# Minibinder design against ribosomal protein eL38

The target is the eukaryotic large ribosomal subunit protein eL38.

Target sequence: MRKCRAHFRFLRSGCGVLSKPNRSTVPRVSVTALQPRKIEEIKDFLLTARRKDAKSVKIKKNKDNVKFKVRCSRYLYTLVITDKEKAEKLKQSLPPGLAVKELK

Starting binder sequence: PGSEEMFKVQDLTDDFMDILDDFKQAVKKRSSGLRKKKKEFKKKFKDILKKLYALAPKMPRRERREVYEVIREMRQEYNFVVAEAIAVIKKNQ

A model of the two together, with the target as the first chain:
């Protein structure tokens, strides 16, 4: 079985470390940039949602959690909340001009 | 012009990560009905691939290359997890 998955994930997360001397015609940073970025804390999500390049927020309610996804110019940022009360308060704290859509 | 398609690619990648995580959990827990869940995972993955292949021709060559790289990475992850699932299913036989 291939066990190198965790090691490759580590290297991908550190793509800034590998920057400068690249001869790649297709930078790994570009492929990594397509992956969603996880946010760990509610306050960081709010800061991201307040960015001038934040375009919209999508909210997905799952059985065990609620996911908030803010679309910015370059990345889709995702916060996962298990406390539904905190999720509802976060929804009400989003910037007023930001488009919000609930997914099913 | 290519930025709208790239947003859709990122959304599809996020969808793939969701179904991948769900299936990985089922494999780790040795869930009942793993054969059925593997079938459903395959169907959802094929649907995501269909959408990605539909987007690629609408994109500039540079961005198309990035989409094909994403597809290749998705296939690698898919193959790895499915192989793991098959091993679990065989042990239960």
């Amino acid at each position: 079985m291939r066990k190198c998955r965790a090691h490759f994930r580590f290297l991908r997360s550190g793509c800034g470390v590998l920057s400068k001397p690249n001869r790649s015609t297709v930078p790994r940073v570009s492929v990594t940039a397509l992956q969603p970025r996880k946010i760990e804390e509610i306050k960081d999500f709010l800061l991201t949602a307040r960015r001038k390049d934040a375009k919209s927020v999508k909210i997905k309610k799952n059985k065990d959690n609620v996911k908030f996804k803010v679309r910015c110019s370059r990345y889709l940022y995702t916060l996962v909340i298990t406390d539904k009360e905190k999720a509802e308060k976060l929804k009400q704290s989003l910037p007023p001009g930001l488009a919000v859509k609930e997914l099913k | 012009p290519g930025s709208e398609e790239m947003f859709k690619v990122q959304d599809l990648t996020d969808d793939f990560m969701d179904i991948l995580d769900d299936f990985k959990q089922a494999v780790k827990k040795r869930s009942s009905g793993l054969r059925k869940k593997k079938k459903e995972f395959k169907k959802k993955f094929k649907d995501i691939l269909k959408k990605l292949y539909a987007l690629a021709p609408k994109m500039p060559r540079r961005e198309r290359r990035e989409v094909y790289e994403v597809i290749r990475e998705m296939r690698q992850e898919y193959n790895f997890v499915v192989a793991e699932a098959i091993a679990v299913i065989k042990k239960n036989q």

All structures and binding effects described here are predicted by computation, and none has been measured in a laboratory.

Trial 1. V9W/D14W places two tryptophans in the binder's first helix. The starting design has no reliably modelled position on the target, so neither Val9 nor Asp14 has a known partner. The variant scores below the starting design and also lacks a dependable pose. The added bulk or the lost negative charge could be responsible, but there are no contacts to decide between them.

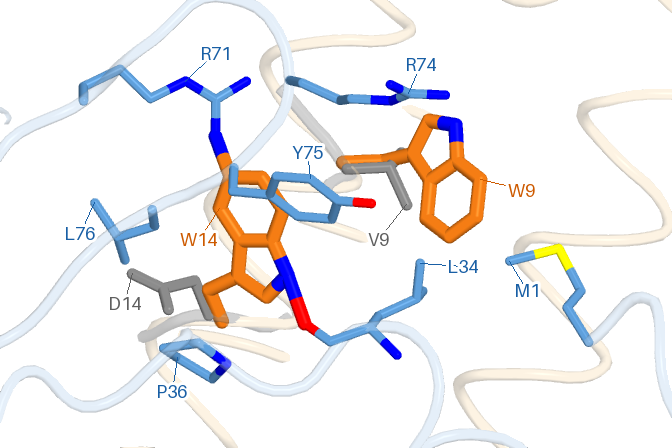
V9W/D14W near target Leu34, Pro36, Arg71 and Tyr75, with the old binder laid onto the new pose, old side chains in gray, new ones in orange and target residues in blue. In every panel, a dashed line is a polar contact in that particular model; some don't hold up in repeat predictions, and the text doesn't count them.

Trial 2. K42I/R62S removes two positive charges from the binder, Lys42 in the second helix and Arg62 in the third, neither with established contacts. The score is about level with the starting design, which remains the best design so far. Neither Ile42 nor Ser62 touches the target consistently, which may be why the change matters so little.

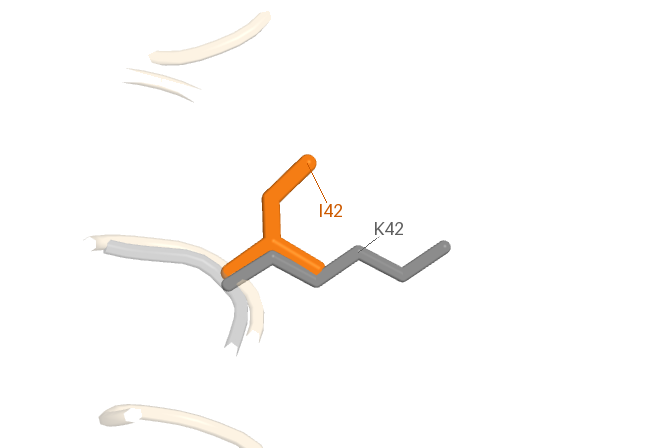
The K42I site, with the old binder overlaid on the new pose and no target residue near enough to draw.

Trial 3. Q10V exchanges the binder's Gln10, a first-helix residue with no assigned partner, for a short, branched hydrophobic side chain. The variant scores about the same as the starting design. Its placement is still uncertain, so the result says little about what this position could do in a settled interface.

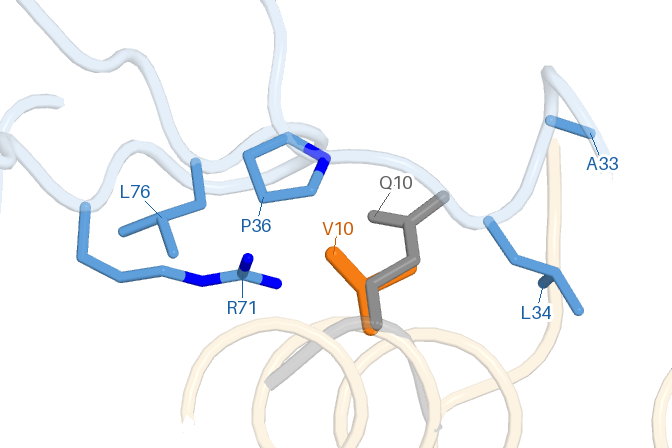
Q10V near target Ala33, Leu34, Pro36, Arg71 and Leu76, with the old binder overlaid on the new pose.

Trial 4. E84D shortens an acidic side chain in the binder's third helix, where Glu84 has no known contact. The score hardly moves. Asp84 keeps the charge and finds no lasting partner, so the target probably has little way to distinguish the two residues.

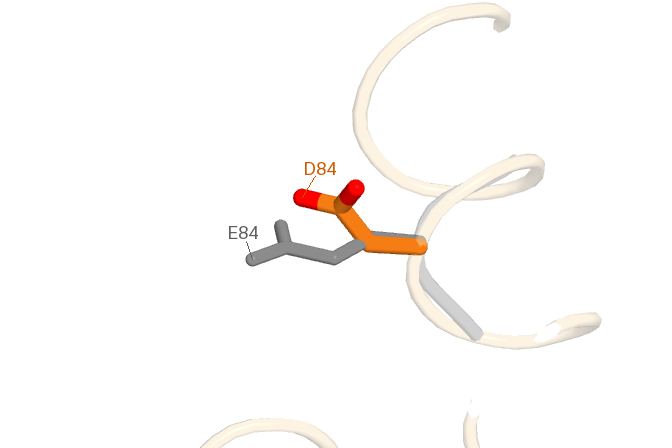
The E84D site, with the old binder overlaid on the new pose and no target residue within drawing range.

Trial 5. R65H replaces the binder's Arg65, also in the third helix and without an established partner, with a shorter, mostly neutral ring. This too scores level with the starting design. His65 makes no regular contact with the target, and shedding a positive charge here appears to achieve little.

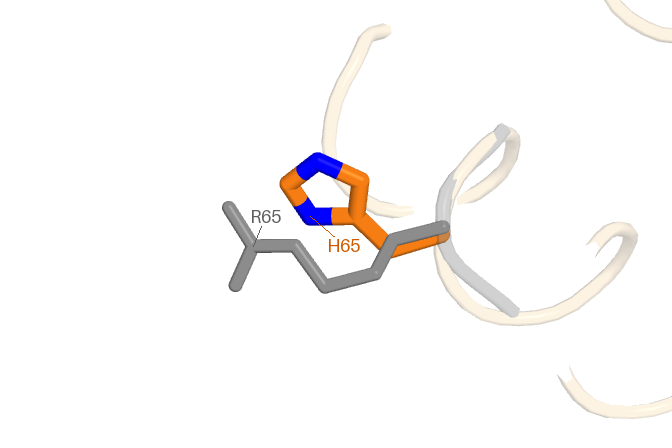
The R65H site, with the old binder overlaid on the new pose and no target residue close by.

Trial 6. T13A/E84H trims Thr13 in the binder's first helix and removes the charge of Glu84 in the third. Neither has contacts that can be trusted in the starting model. The pair leaves the score essentially unchanged. Ala13 only grazes target Leu34 and His84 has no consistent partner, which is probably too little contact to make a difference.

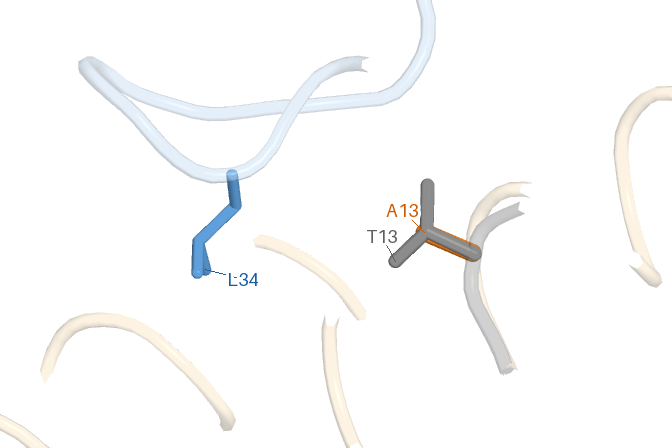
T13A beside target Leu34, with the old binder overlaid on the new pose.

Trial 7. D11H puts histidine in place of the binder's Asp11, a first-helix acid whose partners are so far undefined. The result scores below the starting design, again without a reliable pose. The target is rich in lysine and arginine, so losing a negative charge may weaken the predicted attraction, although no specific contact shows this.

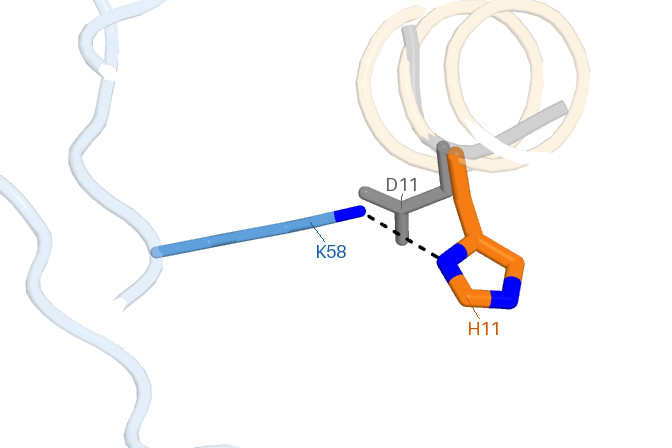
D11H near target Lys58, with the old binder overlaid on the new pose.

Trial 8. Q10W/E73I makes two polar binder positions hydrophobic, Gln10 in the first helix and Glu73 in the third, both without known contacts. The variant scores below the starting design. Its position on the target remains unresolved, so contacts offer no explanation, and the loss cannot be assigned to either change.

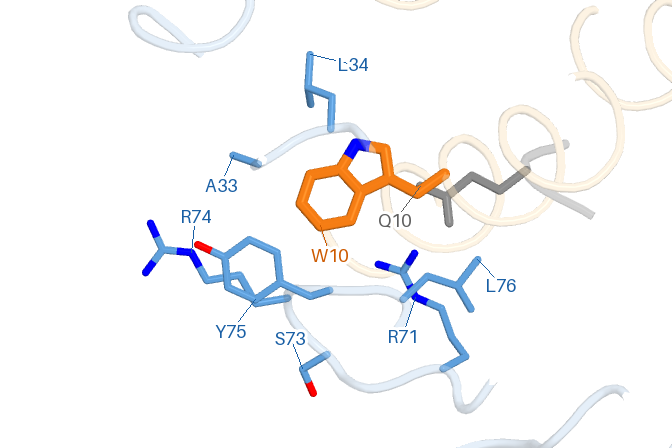
Q10W with target Ala33, Leu34, Arg71, Arg74, Tyr75 and Leu76.

Trial 9. R72K/E84D makes two conservative changes in the binder's third helix, at residues with no established partners. The score comes out about even with the starting design. No dependable pose emerges, and since both charges are preserved, the binder probably presents much the same surface as before.

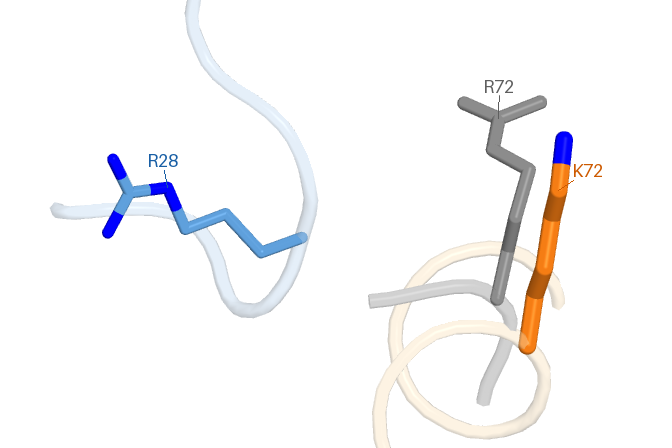
R72K near target Arg28.

Trial 10. D11Q/E73P neutralizes the binder's Asp11 and puts proline at Glu73, within the third helix. Neither original residue has a defined contact. This combination scores below the starting design and has no trustworthy pose. Proline lacks the backbone hydrogen that a helix needs for bonding and may distort it, while the loss of two acids may also count against the design. Both trials that replace Asp11 have now lost ground, as have both that replace Glu73.

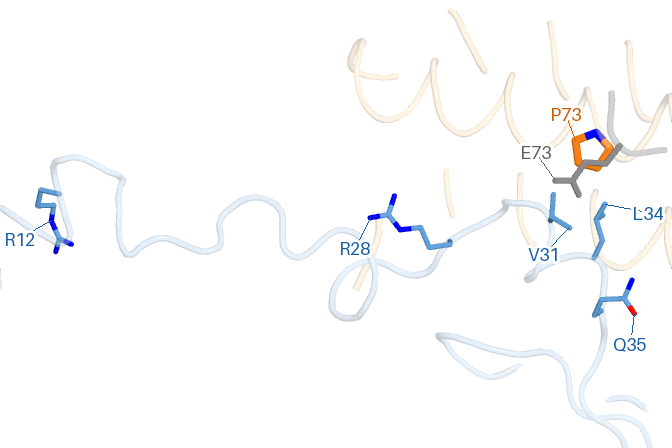
E73P with target Arg12, Arg28, Val31, Leu34 and Gln35.

Trial 11. E69D shortens Glu69, another third-helix acid of the binder with no assigned partner. It scores neither clearly above nor below the starting design. Asp69 has no persistent contact with the target, and a change that retains the charge seems to make little difference at this stage.

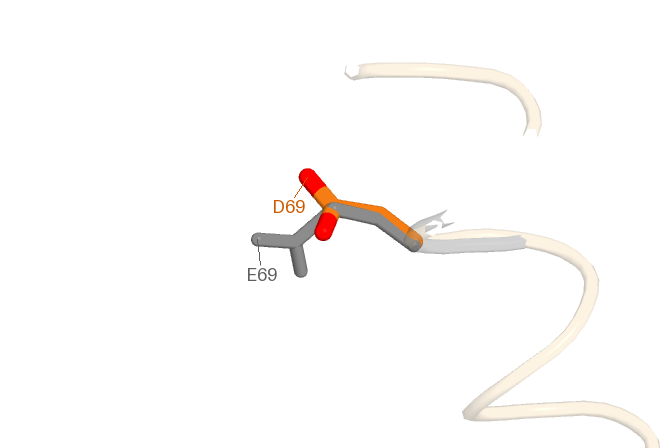
The E69D site, with the old binder overlaid on the new pose and no target residue near enough to show.

Trial 12. K28R/E63L exchanges one basic residue for another in the binder's first helix and replaces an acid with leucine in the third. Neither Lys28 nor Glu63 has known contacts. The variant scores far above the starting design and becomes the best design so far, with both changes carried forward. It has a defined pose, in which Leu63 lightly touches Ser30 and Leu34 in a helix of the target, while binder Arg28 has no steady partner. Leucine may suit that partly hydrophobic surface better than glutamate does. Such light contacts do not account for so large a gain, however, and neither change is tested alone.

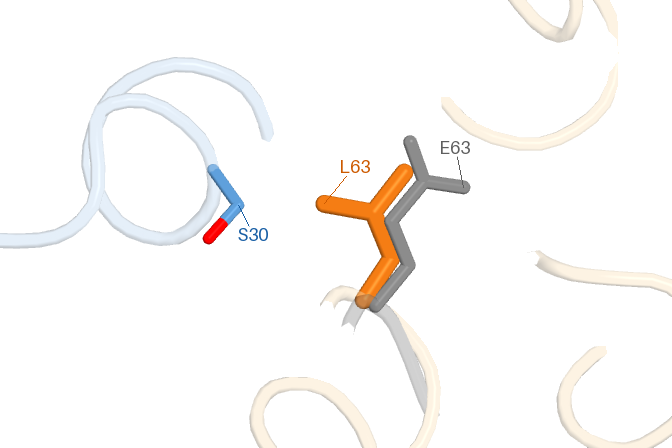
E63L near target Ser30, with the old binder overlaid on the new pose.

Trial 13. G2P changes Gly2, in the loop at the binder's N terminus, which makes no consistent contact with the target. The variant scores above the best design so far and takes its place. Pro2 packs against Arg74 in a target loop. The proline ring offers a nonpolar surface that glycine lacks, and it probably also restrains a flexible chain end. Ahead of the first helix, it can do so without interrupting helical hydrogen bonds.

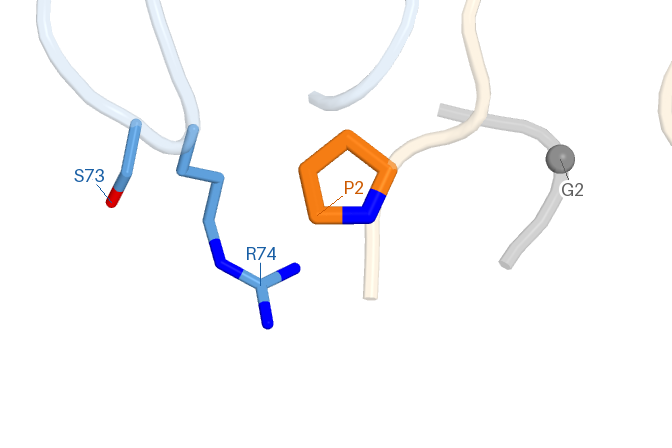
G2P beside target Ser73 and Arg74, with the old binder overlaid on the new pose.

Trial 14. D21R/R72Q reverses the charge of binder Asp21, which forms a salt bridge from the first helix to Lys67 on a target strand. It also neutralizes binder Arg72, which has no regular partner. The pair scores below the best design so far and is dropped. Arg21 only brushes target Asn65 and Val80, and Gln72 remains unengaged. Binder Asp14 picks up the salt bridge to Lys67 and joins Met17 in packing against target Pro36. Meanwhile binder Phe7, Gln10 and Asp18 lose their packing with target Arg74, Tyr75 and Lys60, respectively. The likeliest cause is that a positive charge facing the target's lysines unsettles the first helix, though R72Q is not separately excluded.

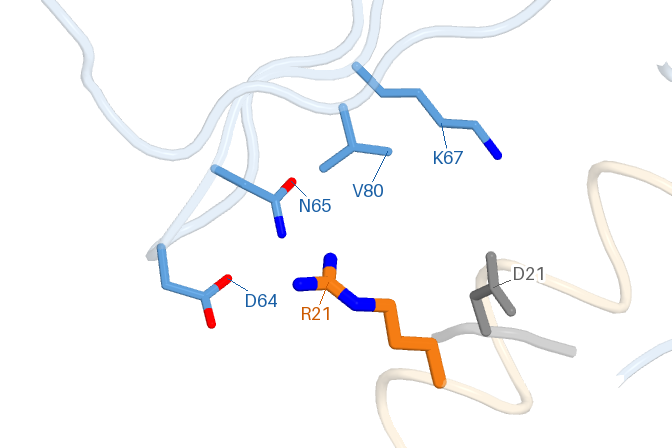
D21R with target Asp64, Asn65, Lys67 and Val80.

Trial 15. D14Q replaces binder Asp14 with a slightly longer, neutral side chain. In the best design so far, this aspartate forms a salt bridge with target Lys69 and packs against both Lys69 and Leu76, on the target's strands. The variant scores far below that design, and the binder no longer has a reliable pose. Glutamine can form hydrogen bonds but cannot balance the lysine's charge. Because this is a single change, it strongly suggests that the short acid at position 14 anchors the modelled interface.

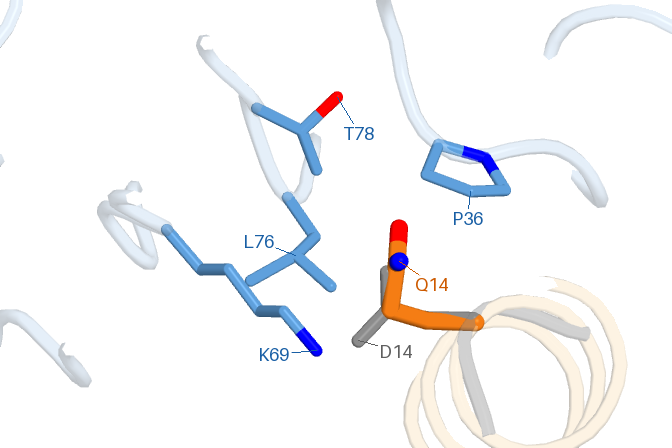
D14Q near target Pro36, Lys69, Leu76 and Thr78, with the variant laid onto the earlier design's pose.

Trial 16. D14F/R62K puts an aromatic ring in place of the same Asp14, with its contacts to target Lys69 and Leu76, and swaps binder Arg62, which has no steady contact, for lysine. The score falls far below the best design so far, and the pose again becomes uncertain. Phenylalanine might seem a good neighbor for Leu76, but it cannot supply the salt bridge. Since D14Q alone has a similar effect, loss of the aspartate is a more plausible cause than the conservative change at position 62.

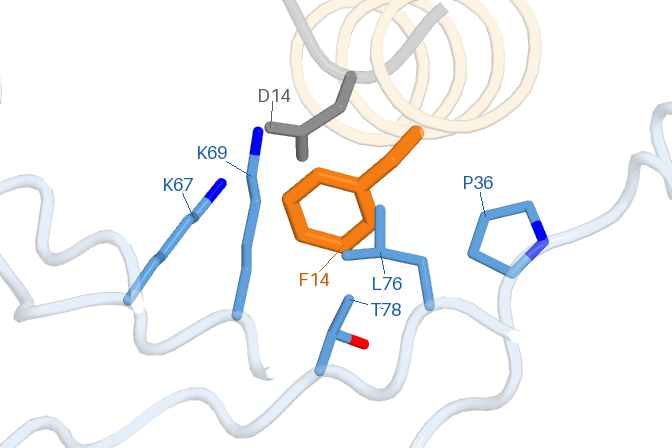
D14F with target Pro36, Lys67, Lys69, Leu76 and Thr78.

Trial 17. E66A cuts back Glu66 in the binder's third helix, where it makes only a glancing contact with target Leu34. This scores above the best design so far and is kept. Ala66 packs against target Ser30 and Val31, and binder Glu69 gains packing with Val31 too. A small, uncharged side chain probably lets the two helices sit closer together without burying a carboxylate against nonpolar residues. Even on this basic target, an acid appears to be useful only where its surroundings suit it.

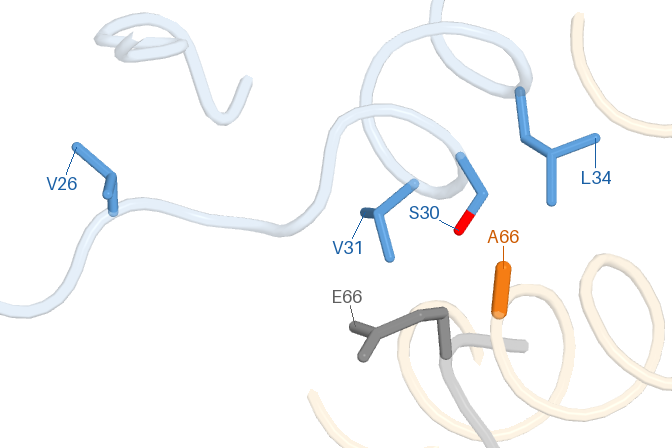
E66A with target Val26, Ser30, Val31 and Leu34.

Trial 18. A66V/E73L enlarges binder Ala66, which rests on target Ser30 and Val31, and replaces binder Glu73, which just reaches target Gln35, with leucine. The variant scores below the best design so far, so neither change is retained. Val66 contacts target Val29, Ser30, Val31 and Leu34, and Leu73 packs against target Phe10, Arg12 and Val31. The pose shifts: binder Phe16 and Met17 gain contact with target Phe8, and binder Val70 with Val31, while binder Gln10 loses its packing on Gln35. The extra hydrophobic contact may come at the cost of moving the binder out of a better fit. Removing an acid near a basic target could also contribute, and the two changes cannot be separated.

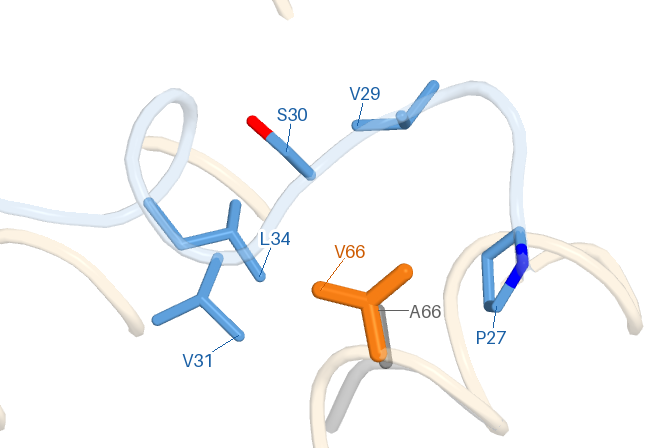
A66V with target Pro27, Val29, Ser30, Val31 and Leu34.

Trial 19. F7L/K29H alters two residues in the binder's first helix. Phe7 packs against target Arg71, Ser73 and Arg74, and Lys29 forms a salt bridge with target Asp64. The pair scores above the best design so far, and both changes are carried forward. Leu7 touches the same target residues only lightly, His29 skims Lys63 and Asp64, and binder Met17 gains packing against target Phe8. The thinner contacts at the changed positions do not explain the gain. Smaller side chains may let the helix settle toward Phe8, or losing a positive charge near Lys63 may help, but neither change can be credited alone.

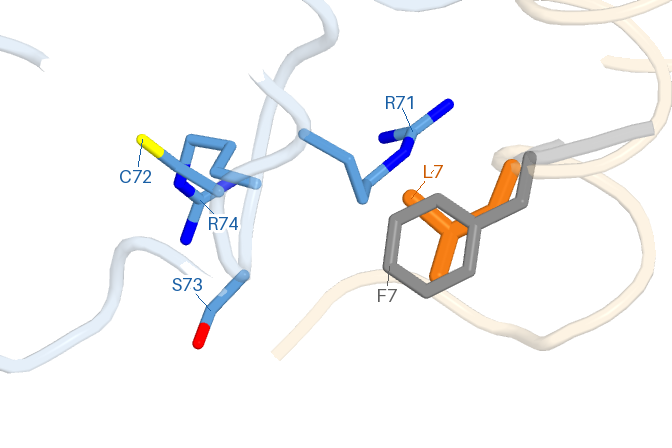
F7L with target Arg71, Cys72, Ser73 and Arg74.

The best design overall is the one from trial 19, carrying G2P/F7L/K28R/K29H/E63L/E66A. It scores far above the starting design and has a confidently predicted interface.

Final binder sequence: PPSEEMLKVQDLTDDFMDILDDFKQAVRHRSSGLRKKKKEFKKKFKDILKKLYALAPKMPRRLRRAVYEVIREMRQEYNFVVAEAIAVIKKNQ

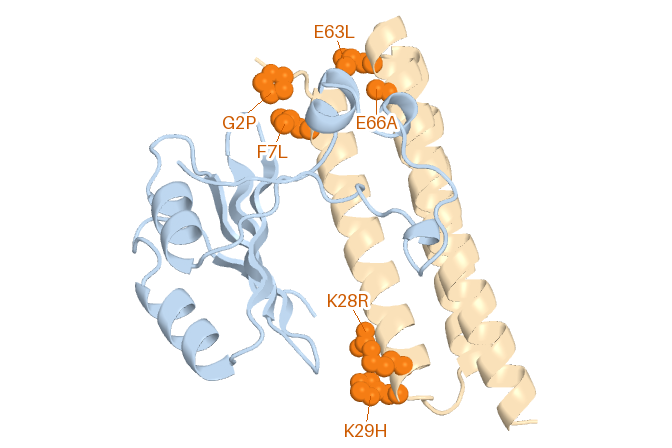
The final complex, with the target in pale blue, the binder in pale orange and the side chains that differ from the start as orange spheres.

The predictions favor a binder whose first helix presents a row of acids to the basic residues on the target's strands. Binder Asp14, paired with target Lys69 and packed against Leu76, has the strongest support. In the final model, binder Asp11 also pairs with target Arg71, Asp18 with Lys67 and Lys69, Asp21 with Lys67, and Asp22 with Lys60. Binder Arg28 supplies the opposite charge for target Asp64. Binder Gln10 adds hydrogen bonds to target Arg71 and to the backbone of Ala33, Arg74 and Leu76, which suggests keeping a polar amide there, although it is never varied in the settled pose.

Around these polar contacts, the models favor largely nonpolar packing. Binder Pro2 rests on target Arg74, Met6 and Val9 on Leu34, Thr13 on Phe8 and Pro36, Phe16 on Phe8, and Met17 on Phe8 and Phe10. In the binder's third helix, a small residue at position 66 fits against target Ser30 and Val31. Beside it, binder Arg62 packs on Ser30, Glu69 pairs with target Arg28, and Glu77 lies against target Phe10. Leu63 is worth retaining as part of the pair that gives the large gain, though its own role is unclear.

The predictions argue most clearly against replacing Asp14, and also against losing Asp11 or returning glutamate to position 66. With less certainty, because they come from paired changes, they disfavor a positive charge at position 21, proline or a hydrophobic residue at position 73, and extra bulk at position 66 that may displace the binder.